A helix that mixes small and oily side chains with charges of both signs poses an awkward chemical problem. A binder has to cover the hydrophobic surface while accommodating charged neighbours that would otherwise sit comfortably in water. This run set a nanobody against such a site on a DUF2442 domain-containing protein. Nothing was measured in a lab: every structure and outcome was computed.

The target: MLEAVPSQNVPYGADQTLFVVIDRRDKGKEIRVERYDLDTTISELVAGCFNDPIKVISFNTLEHWMKDISIDVAGEIRARCDIDGIRLPDYLSDFVESHS

The starting nanobody: QLQLVESGGGLVQAGGSMRLSCAASGTFSVLIWGWHRQAPGKQRELVARISGDRTYYDDSVKGRFTISRDNTKNTVYLQMNSLKVEDTAVYYCAAAVRDSSNPYRIKLYWGQGTQVTVSS

Predicted starting complex, target first:
């Protein structure tokens, strides 16, 4: 069974939408961190759960498209920090500036 | 300029319910709505926020308060159930929107506040 081994890095159980953070780790390696929920993804970004996030990609598995949503996510991170009355975490500065 | 108009506050007995409303003027699209409160002698604190259909609640109100929005009316609501004397405060709505002159910048707007008083 050649296709029984999961070669894909996108786990499934997601209804229609999957969120992938492209996170740069040690020695510049980019890894894909997958989530099934946008609020969880944004909360983890703000909480410092990633090393060096560079993109957030949304996959719609029902309609078979993908979209780079980094700009939308960056805007929401900034808005959330403002509403919460906190400073933008320093490690997110490059991500937010890159996705103005 | 975006203007926020709050309504719905007043006096209510402990255990009661109340619904606050906050309407935004203009054509701006609000990214995140928030409700804050400030009790006498205390600092203003976040009570709840909503972005799209995603919500956050302070632990002190979780399960009792519900934030919701109606995009067609550019309005945010706070349904407050099982009210306690400790919920007495001035409640402020807030809206975070993209600045029309600089879409990179987020601008935060505040309402004037509405008093909620919970009596025992």
């Amino acid at each position: 069974m050649l296709e029984a081994v999961p070669s894909q890095n996108v786990p499934y159980g997601a209804d229609q939408t999957l969120f992938v953070v492209i996170d740069r780790r040690d020695k510049g390696k980019e890894i894909r961190v997958e989530r099934y929920d946008l609020d969880t993804t944004i909360s983890e970004l703000v909480a410092g759960c990633f090393n060096d996030p560079i993109k957030v990609i949304s996959f719609n598995t029902l309609e078979h498209w993908m979209k780079d949503i980094s700009i939308d996510v960056a805007g929401e991170i900034r808005a959330r920090c403002d509403i919460d009355g906190i400073r933008l975490p320093d490690y997110l500065s490059d991500f937010v500036e890159s996705h103005s | 300029q975006l203007q926020l108009v709050e309504s719905g506050g007043g006096l209510v007995q402990a255990g009661g319910s109340m619904r606050l409303s906050c309407a935004a003027s203009g054509t701006f699209s609000v990214l995140i709505w928030g409700w804050h409160r400030q009790a006498p002698g205390k600092q203003r604190e976040l009570v709840a926020r909503i972005s799209g259909d995603r919500t956050y609640y302070d632990d002190s109100v979780k399960g009792r308060f519900t934030i919701s929005r109606d995009n067609t009316k550019n309005t945010v609501y706070l349904q407050m159930n099982s009210l306690k004397v400790e919920d007495t405060a001035v409640y402020y709505c807030a809206a975070a929107v993209r600045d029309s002159s600089n879409p990179y910048r987020i601008k935060l707007y505040w309402g004037q506040g509405t008093q909620v008083t919970v009596s025992s």

Residues are numbered sequentially along each chain, without an antibody numbering scheme. In each round, a script made swaps in the best sequence so far, the working design.

## Round 1: A96V/Y104F

The CDR3 swaps A96V/Y104F ranked lower than the start and were dropped. Binder A96 had rested against target A79 and I83, and binder Y104 against target S100. The variant could not be placed reliably, so its contacts offered no explanation.

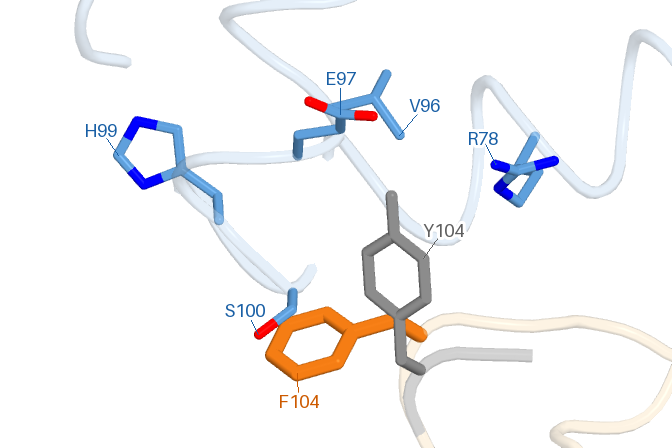
Y104F overlaid on the earlier pose near target R78 and S100, with the old side chain gray, the new one orange and target residues blue. Throughout, dashed lines are the polar contacts of just the one model drawn; the text follows the consensus of the predictions, so the two can differ.

## Round 2: I106Y/L108V

I106Y/L108V left the ranking about level, and the starting design stayed. In a shifted pose, binder position 106 kept target A79 but traded R78 for G75, while the shorter V108 kept target I83 and lost D82. Binder A96 and Y104 also lost contact with target A79 and S100, respectively, at no evident net cost.

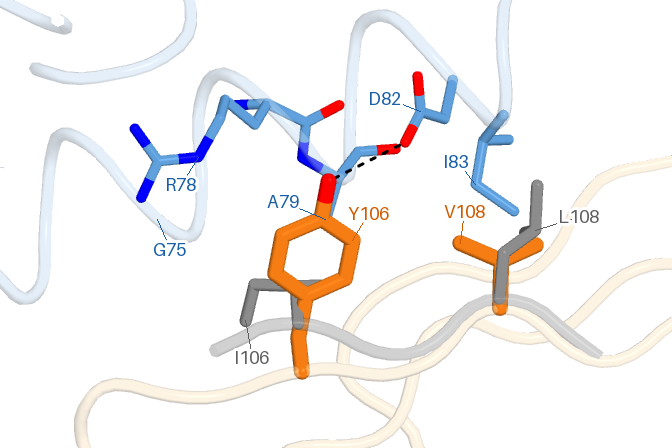
I106Y/L108V beside target G75, R78, A79, D82 and I83, with the old binder overlaid on the new pose.

## Round 3: L31Y/I32L/R49T

L31Y/I32L/R49T was expected to reduce affinity and was set aside. In CDR1, L31 had touched target A79, and I32 had nestled among E76, A79, R80 and I83. In CDR2, R49 had formed a salt bridge with target D84. Threonine cannot replace that charge, but with no dependable pose the loss could not be traced to one swap.

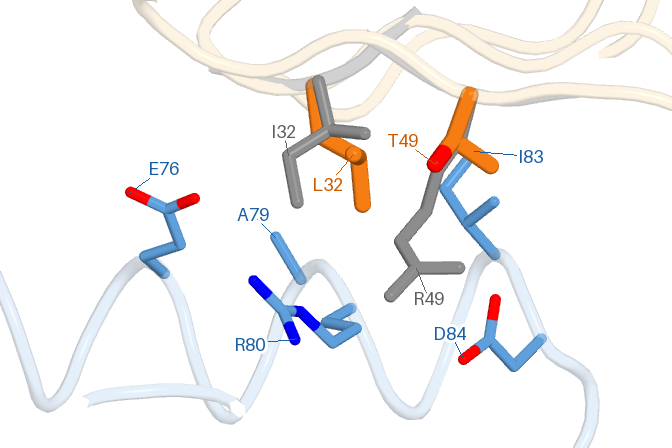
I32L/R49T overlaid on the earlier pose, with target E76, A79, R80, I83 and D84.

## Round 4: I32V/I106H

With I32V/I106H, the modelled interface improved greatly, giving a new working design. Binder H106 kept isoleucine's contacts with target R78 and A79 and added a hydrogen bond to D82. The smaller V32 held target A79 and I83 but let go of E76 and R80.

Elsewhere, binder R54 lost its salt bridge to target E76, and binder R105 came close to the like-charged target R78. Histidine's ability to both pack and hydrogen-bond plausibly outweighed these costs, though neither swap was tested alone.

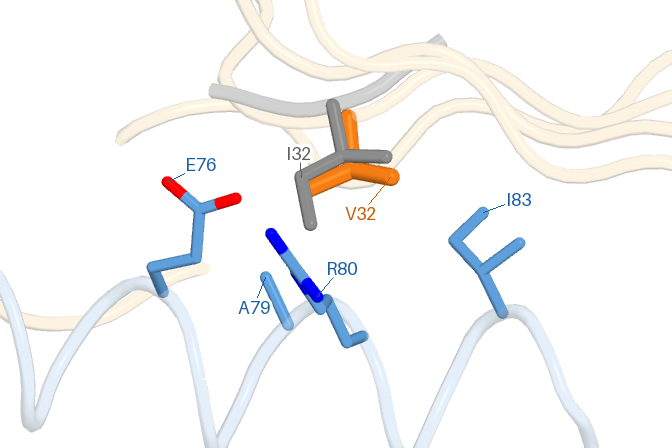
I32V facing target E76, A79, R80 and I83.

## Round 5: L31W/Y104L/R105D

L31W/Y104L/R105D made little difference to predicted affinity and was not kept. Binder D105 replaced the like-charge encounter with a salt bridge to target R78, and W31 spread beyond target A79 to G75 and E76. Binder L104 preserved tyrosine's contact with target I71 and the backbone hydrogen bond to R78. The contacts did not explain why these apparent gains brought no benefit.

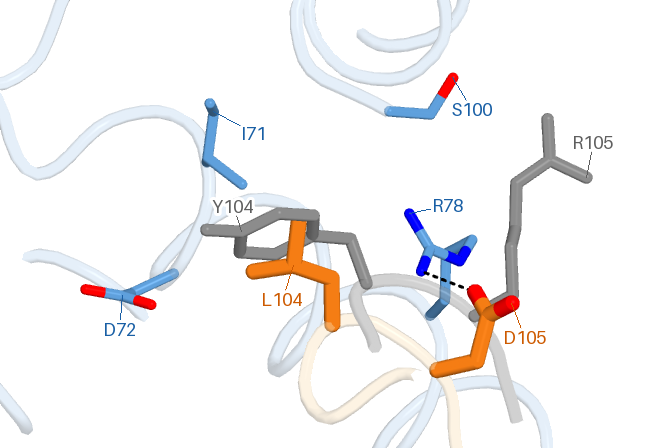
Y104L/R105D near target I71, D72, R78 and S100.

## Round 6: V32I/R105D

V32I/R105D ranked higher and became the working design. The restored binder I32 regained target R80, and D105 again paired with target R78, although binder A96 slipped away from target A79. Turning repulsion into attraction probably helped, but R105D had brought no net gain in round 5, so its companion swaps evidently mattered.

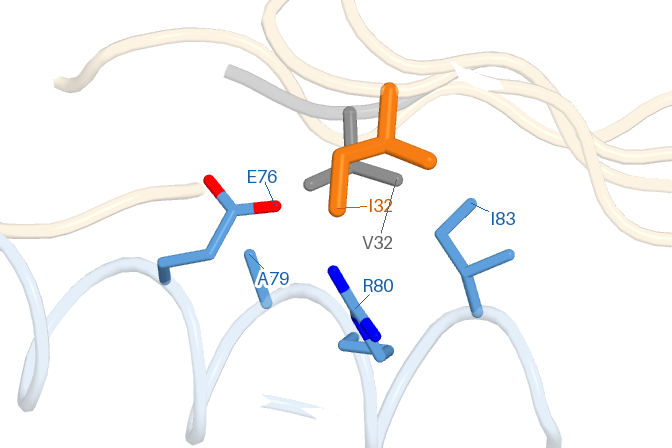
V32I beside target E76, A79, R80 and I83.

## Round 7: S51K/L108R

The modelled interface deteriorated sharply with S51K/L108R, and both swaps were discarded. Binder S51 had hydrogen-bonded to target E76, while L108 had lain against target D82 and I83. No reliable pose emerged. Despite the nearby acids, long positive side chains may have been a poor match for the oily I83 and positive R80 of the target.

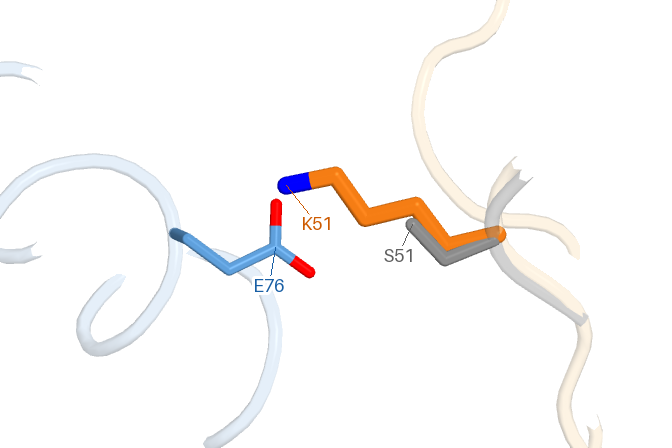
S51K overlaid on the earlier pose next to target E76.

## Round 8: Y56K/D105R/H106I

Y56K/D105R/H106I ranked far lower, leaving the working design unchanged. Binder Y56 had made no consistent contact, but the other swaps removed the groups behind the salt bridge to target R78 and the hydrogen bond to D82. Those losses seemed the likelier cause, although the variant's position on the target was uncertain.

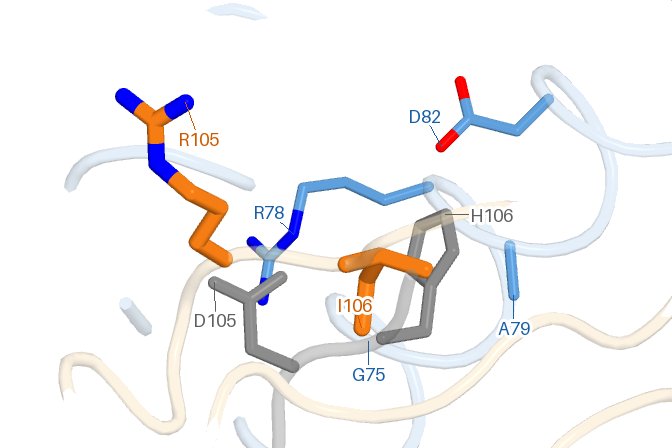
D105R/H106I with target G75, R78, A79 and D82.

## Round 9: D53N/A94I

Predicted affinity held roughly steady with D53N/A94I, and neither swap was carried forward. Binder position 53 had no lasting contact as either residue. Binder I94 settled against target I83, which alanine had only grazed, but the added packing brought no visible reward.

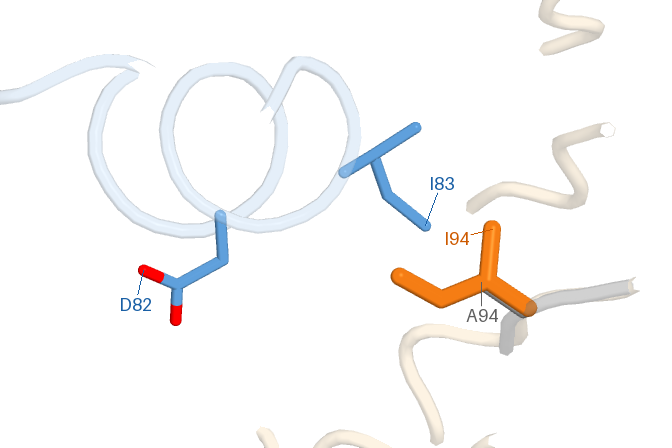
A94I near target D82 and I83.

## Round 10: I32T/Y104A/D105E

I32T/Y104A/D105E was expected to reduce affinity and was rejected. The more polar binder T32 kept target I83 but lost A79 and R80. Binder A104 retained the backbone hydrogen bond while exchanging target I71 and D72 for S100. Binder E105 merely brushed target R78, suggesting that length mattered as well as charge.

Binder S51 also lost its hydrogen bond to target E76, and renewed contacts from binder L31 and A96 to target A79 did not compensate.

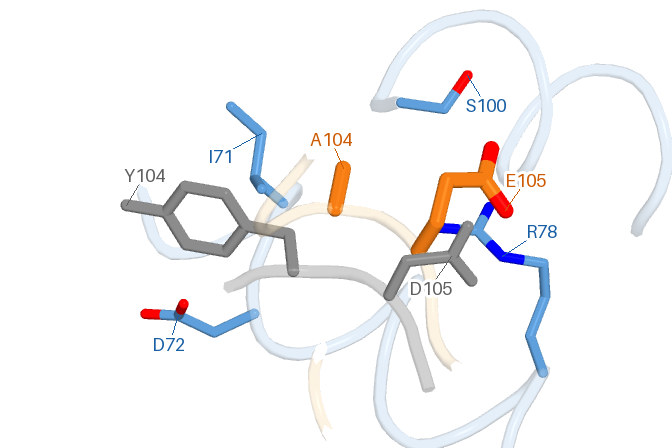
Y104A/D105E beside target I71, D72, R78 and S100.

## Round 11: R54K/A96M/L108Y

R54K/A96M/L108Y fell far down the ranking and was dropped. Binder R54 had touched target D39, while A96 and L108 had both met target I83. Methionine and tyrosine may have crowded that spot, but there was no trustworthy pose to confirm it.

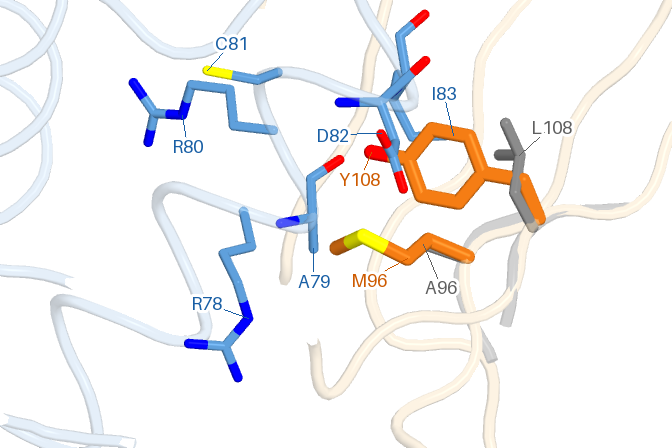
A96M/L108Y overlaid on the earlier pose along target R78 to I83.

## Round 12: R49N/D53S/Y104E

Under R49N/D53S/Y104E, the modelled interface deteriorated badly, so the working design stood. Binder N49 made a hydrogen bond to target D84 in place of the salt bridge, and S53 gained one to target D39. Binder E104 kept the backbone bond to target R78 but left I71 and D72 for S100. An acid was plausibly a poor substitute for a ring beside that oily and acidic pair, though its effect was not isolated.

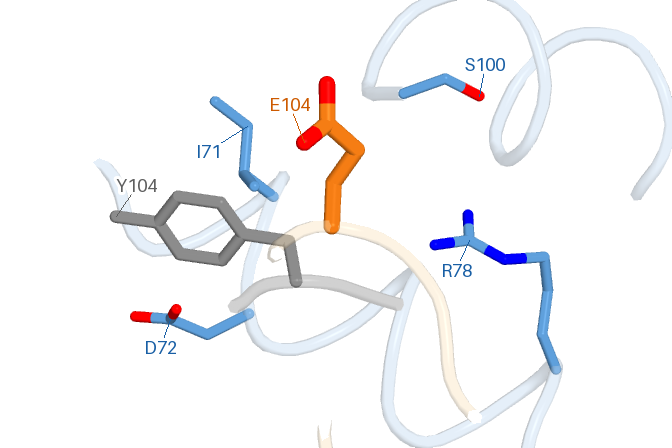
Y104E with target I71, D72, R78 and S100.

## Round 13: A94I/Y104L

A94I/Y104L ranked lower and was not adopted. Binder I94 again reached target I83, while L104 kept target I71 and the backbone bond to R78 but lost D72. Each swap had appeared in a neutral round. In round 5, however, tyrosine had no D72 contact to lose, which might explain the difference.

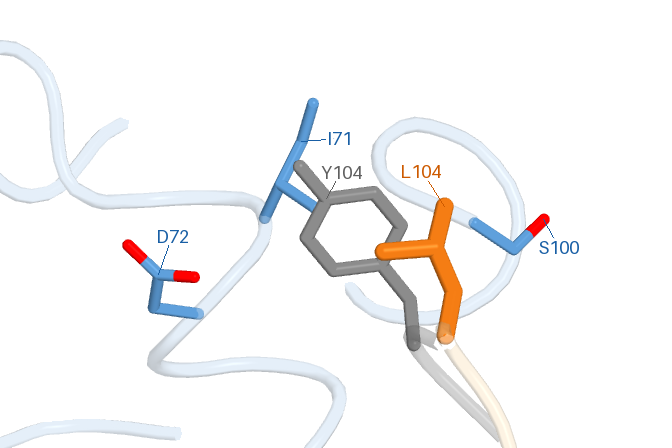
Y104L near target I71, D72 and S100.

## Round 14: R49E/S51E/Y56K

R49E/S51E/Y56K was expected to enhance affinity, and all three CDR2 swaps entered the working design. Binder E49 stayed against target I83, giving up both arginine's salt bridge to D84 and its like-charge approach to R80. Binder K56 took over the bridge to target D84. Binder E51 exchanged a hydrogen bond to target E76 for a salt bridge to R80, which binder R54 now also touched.

The rearrangement seemed to pay by giving both R80 and D84 an opposite charge, even though E49 lay near target D84 and E51 near target E76.

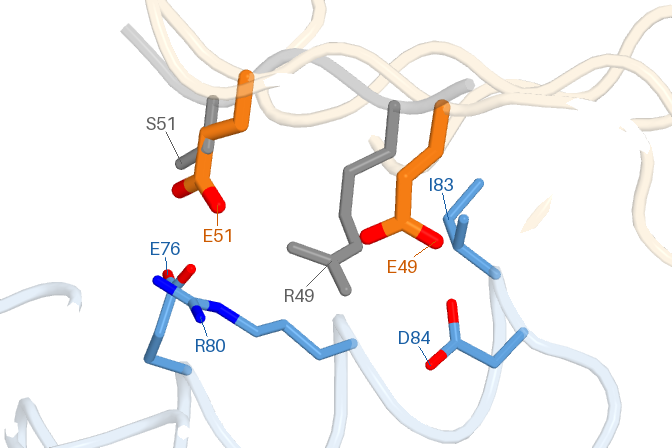
R49E/S51E facing target E76, R80, I83 and D84.

## Round 15: E49R/D105R/H106I

E49R/D105R/H106I ranked far below the working design and was discarded. The pose shifted, with binder R49 bridging to target D84 and R105 pairing with target D72 instead of R78. Binder I106 lay against target E76 and A79, without the D82 hydrogen bond. Binder Y104 lost its backbone bond to target R78, and R54 its packing against target R80. The new salt bridges apparently could not replace the arrangement around R78 and D82.

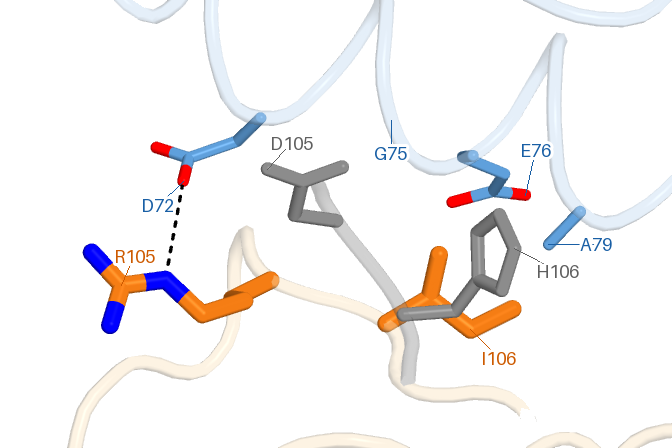
D105R/H106I near target D72, G75, E76 and A79, with the old binder overlaid on the new pose.

## Round 16: R54E/Y104W/H106I

R54E/Y104W/H106I was expected to reduce affinity greatly and was not kept. Binder R54 had contacted target D39 and R80, Y104 had covered target I71 and D72, and H106 had bonded to target D82. The variant found no convincing placement. Every variant carrying H106I had now fared far worse, although always alongside other swaps.

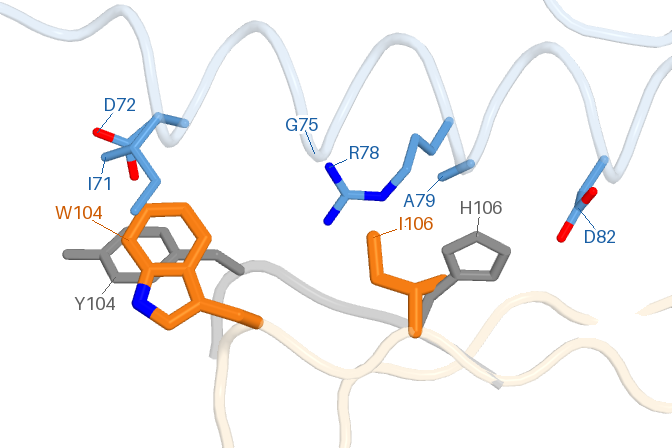
Y104W/H106I overlaid on the earlier pose, with target I71, D72, R78, A79 and D82.

## What this target wants

The best design came from round 14. It carried R49E/S51E/Y56K/R105D/I106H, ranked far higher than the start and had a confidently predicted interface.

Its sequence: QLQLVESGGGLVQAGGSMRLSCAASGTFSVLIWGWHRQAPGKQRELVAEIEGDRTKYDDSVKGRFTISRDNTKNTVYLQMNSLKVEDTAVYYCAAAVRDSSNPYDHKLYWGQGTQVTVSS

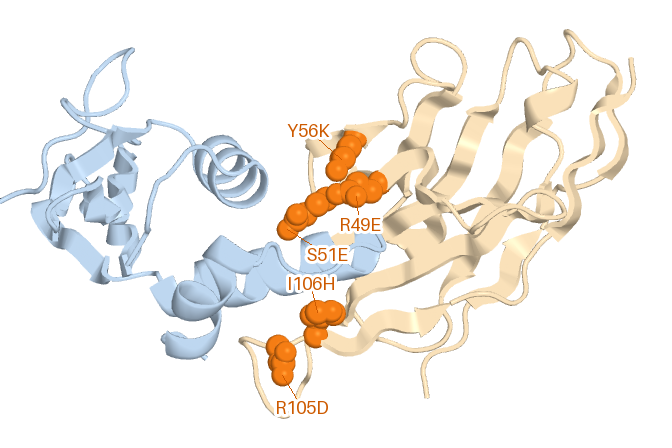
The whole final complex, with the target pale blue, the binder pale orange and side chains that differ from the start as orange spheres.

The predictions favored a compact hydrophobic cover for target A79 and I83, supplied by binder I32, A96 and L108. Two framework residues, never varied, supported it: H36 hydrogen-bonded to the backbone of target I83, and L46 rested against target D84.

Around that core, they favored matched polar partners. In CDR3, this meant tyrosine at 104 against target I71 and D72, a short acid at 105 for target R78, and histidine at 106 for target D82. In CDR2, it meant an acid at 51 for target R80 and lysine at 56 for target D84, introduced together with E49.

The predictions disfavored variants that returned 106 to isoleucine, enlarged 96 or 108, or gave up the packing of Y104 against target D72. Because swaps always came in groups, these preferences are best read as applying to combinations.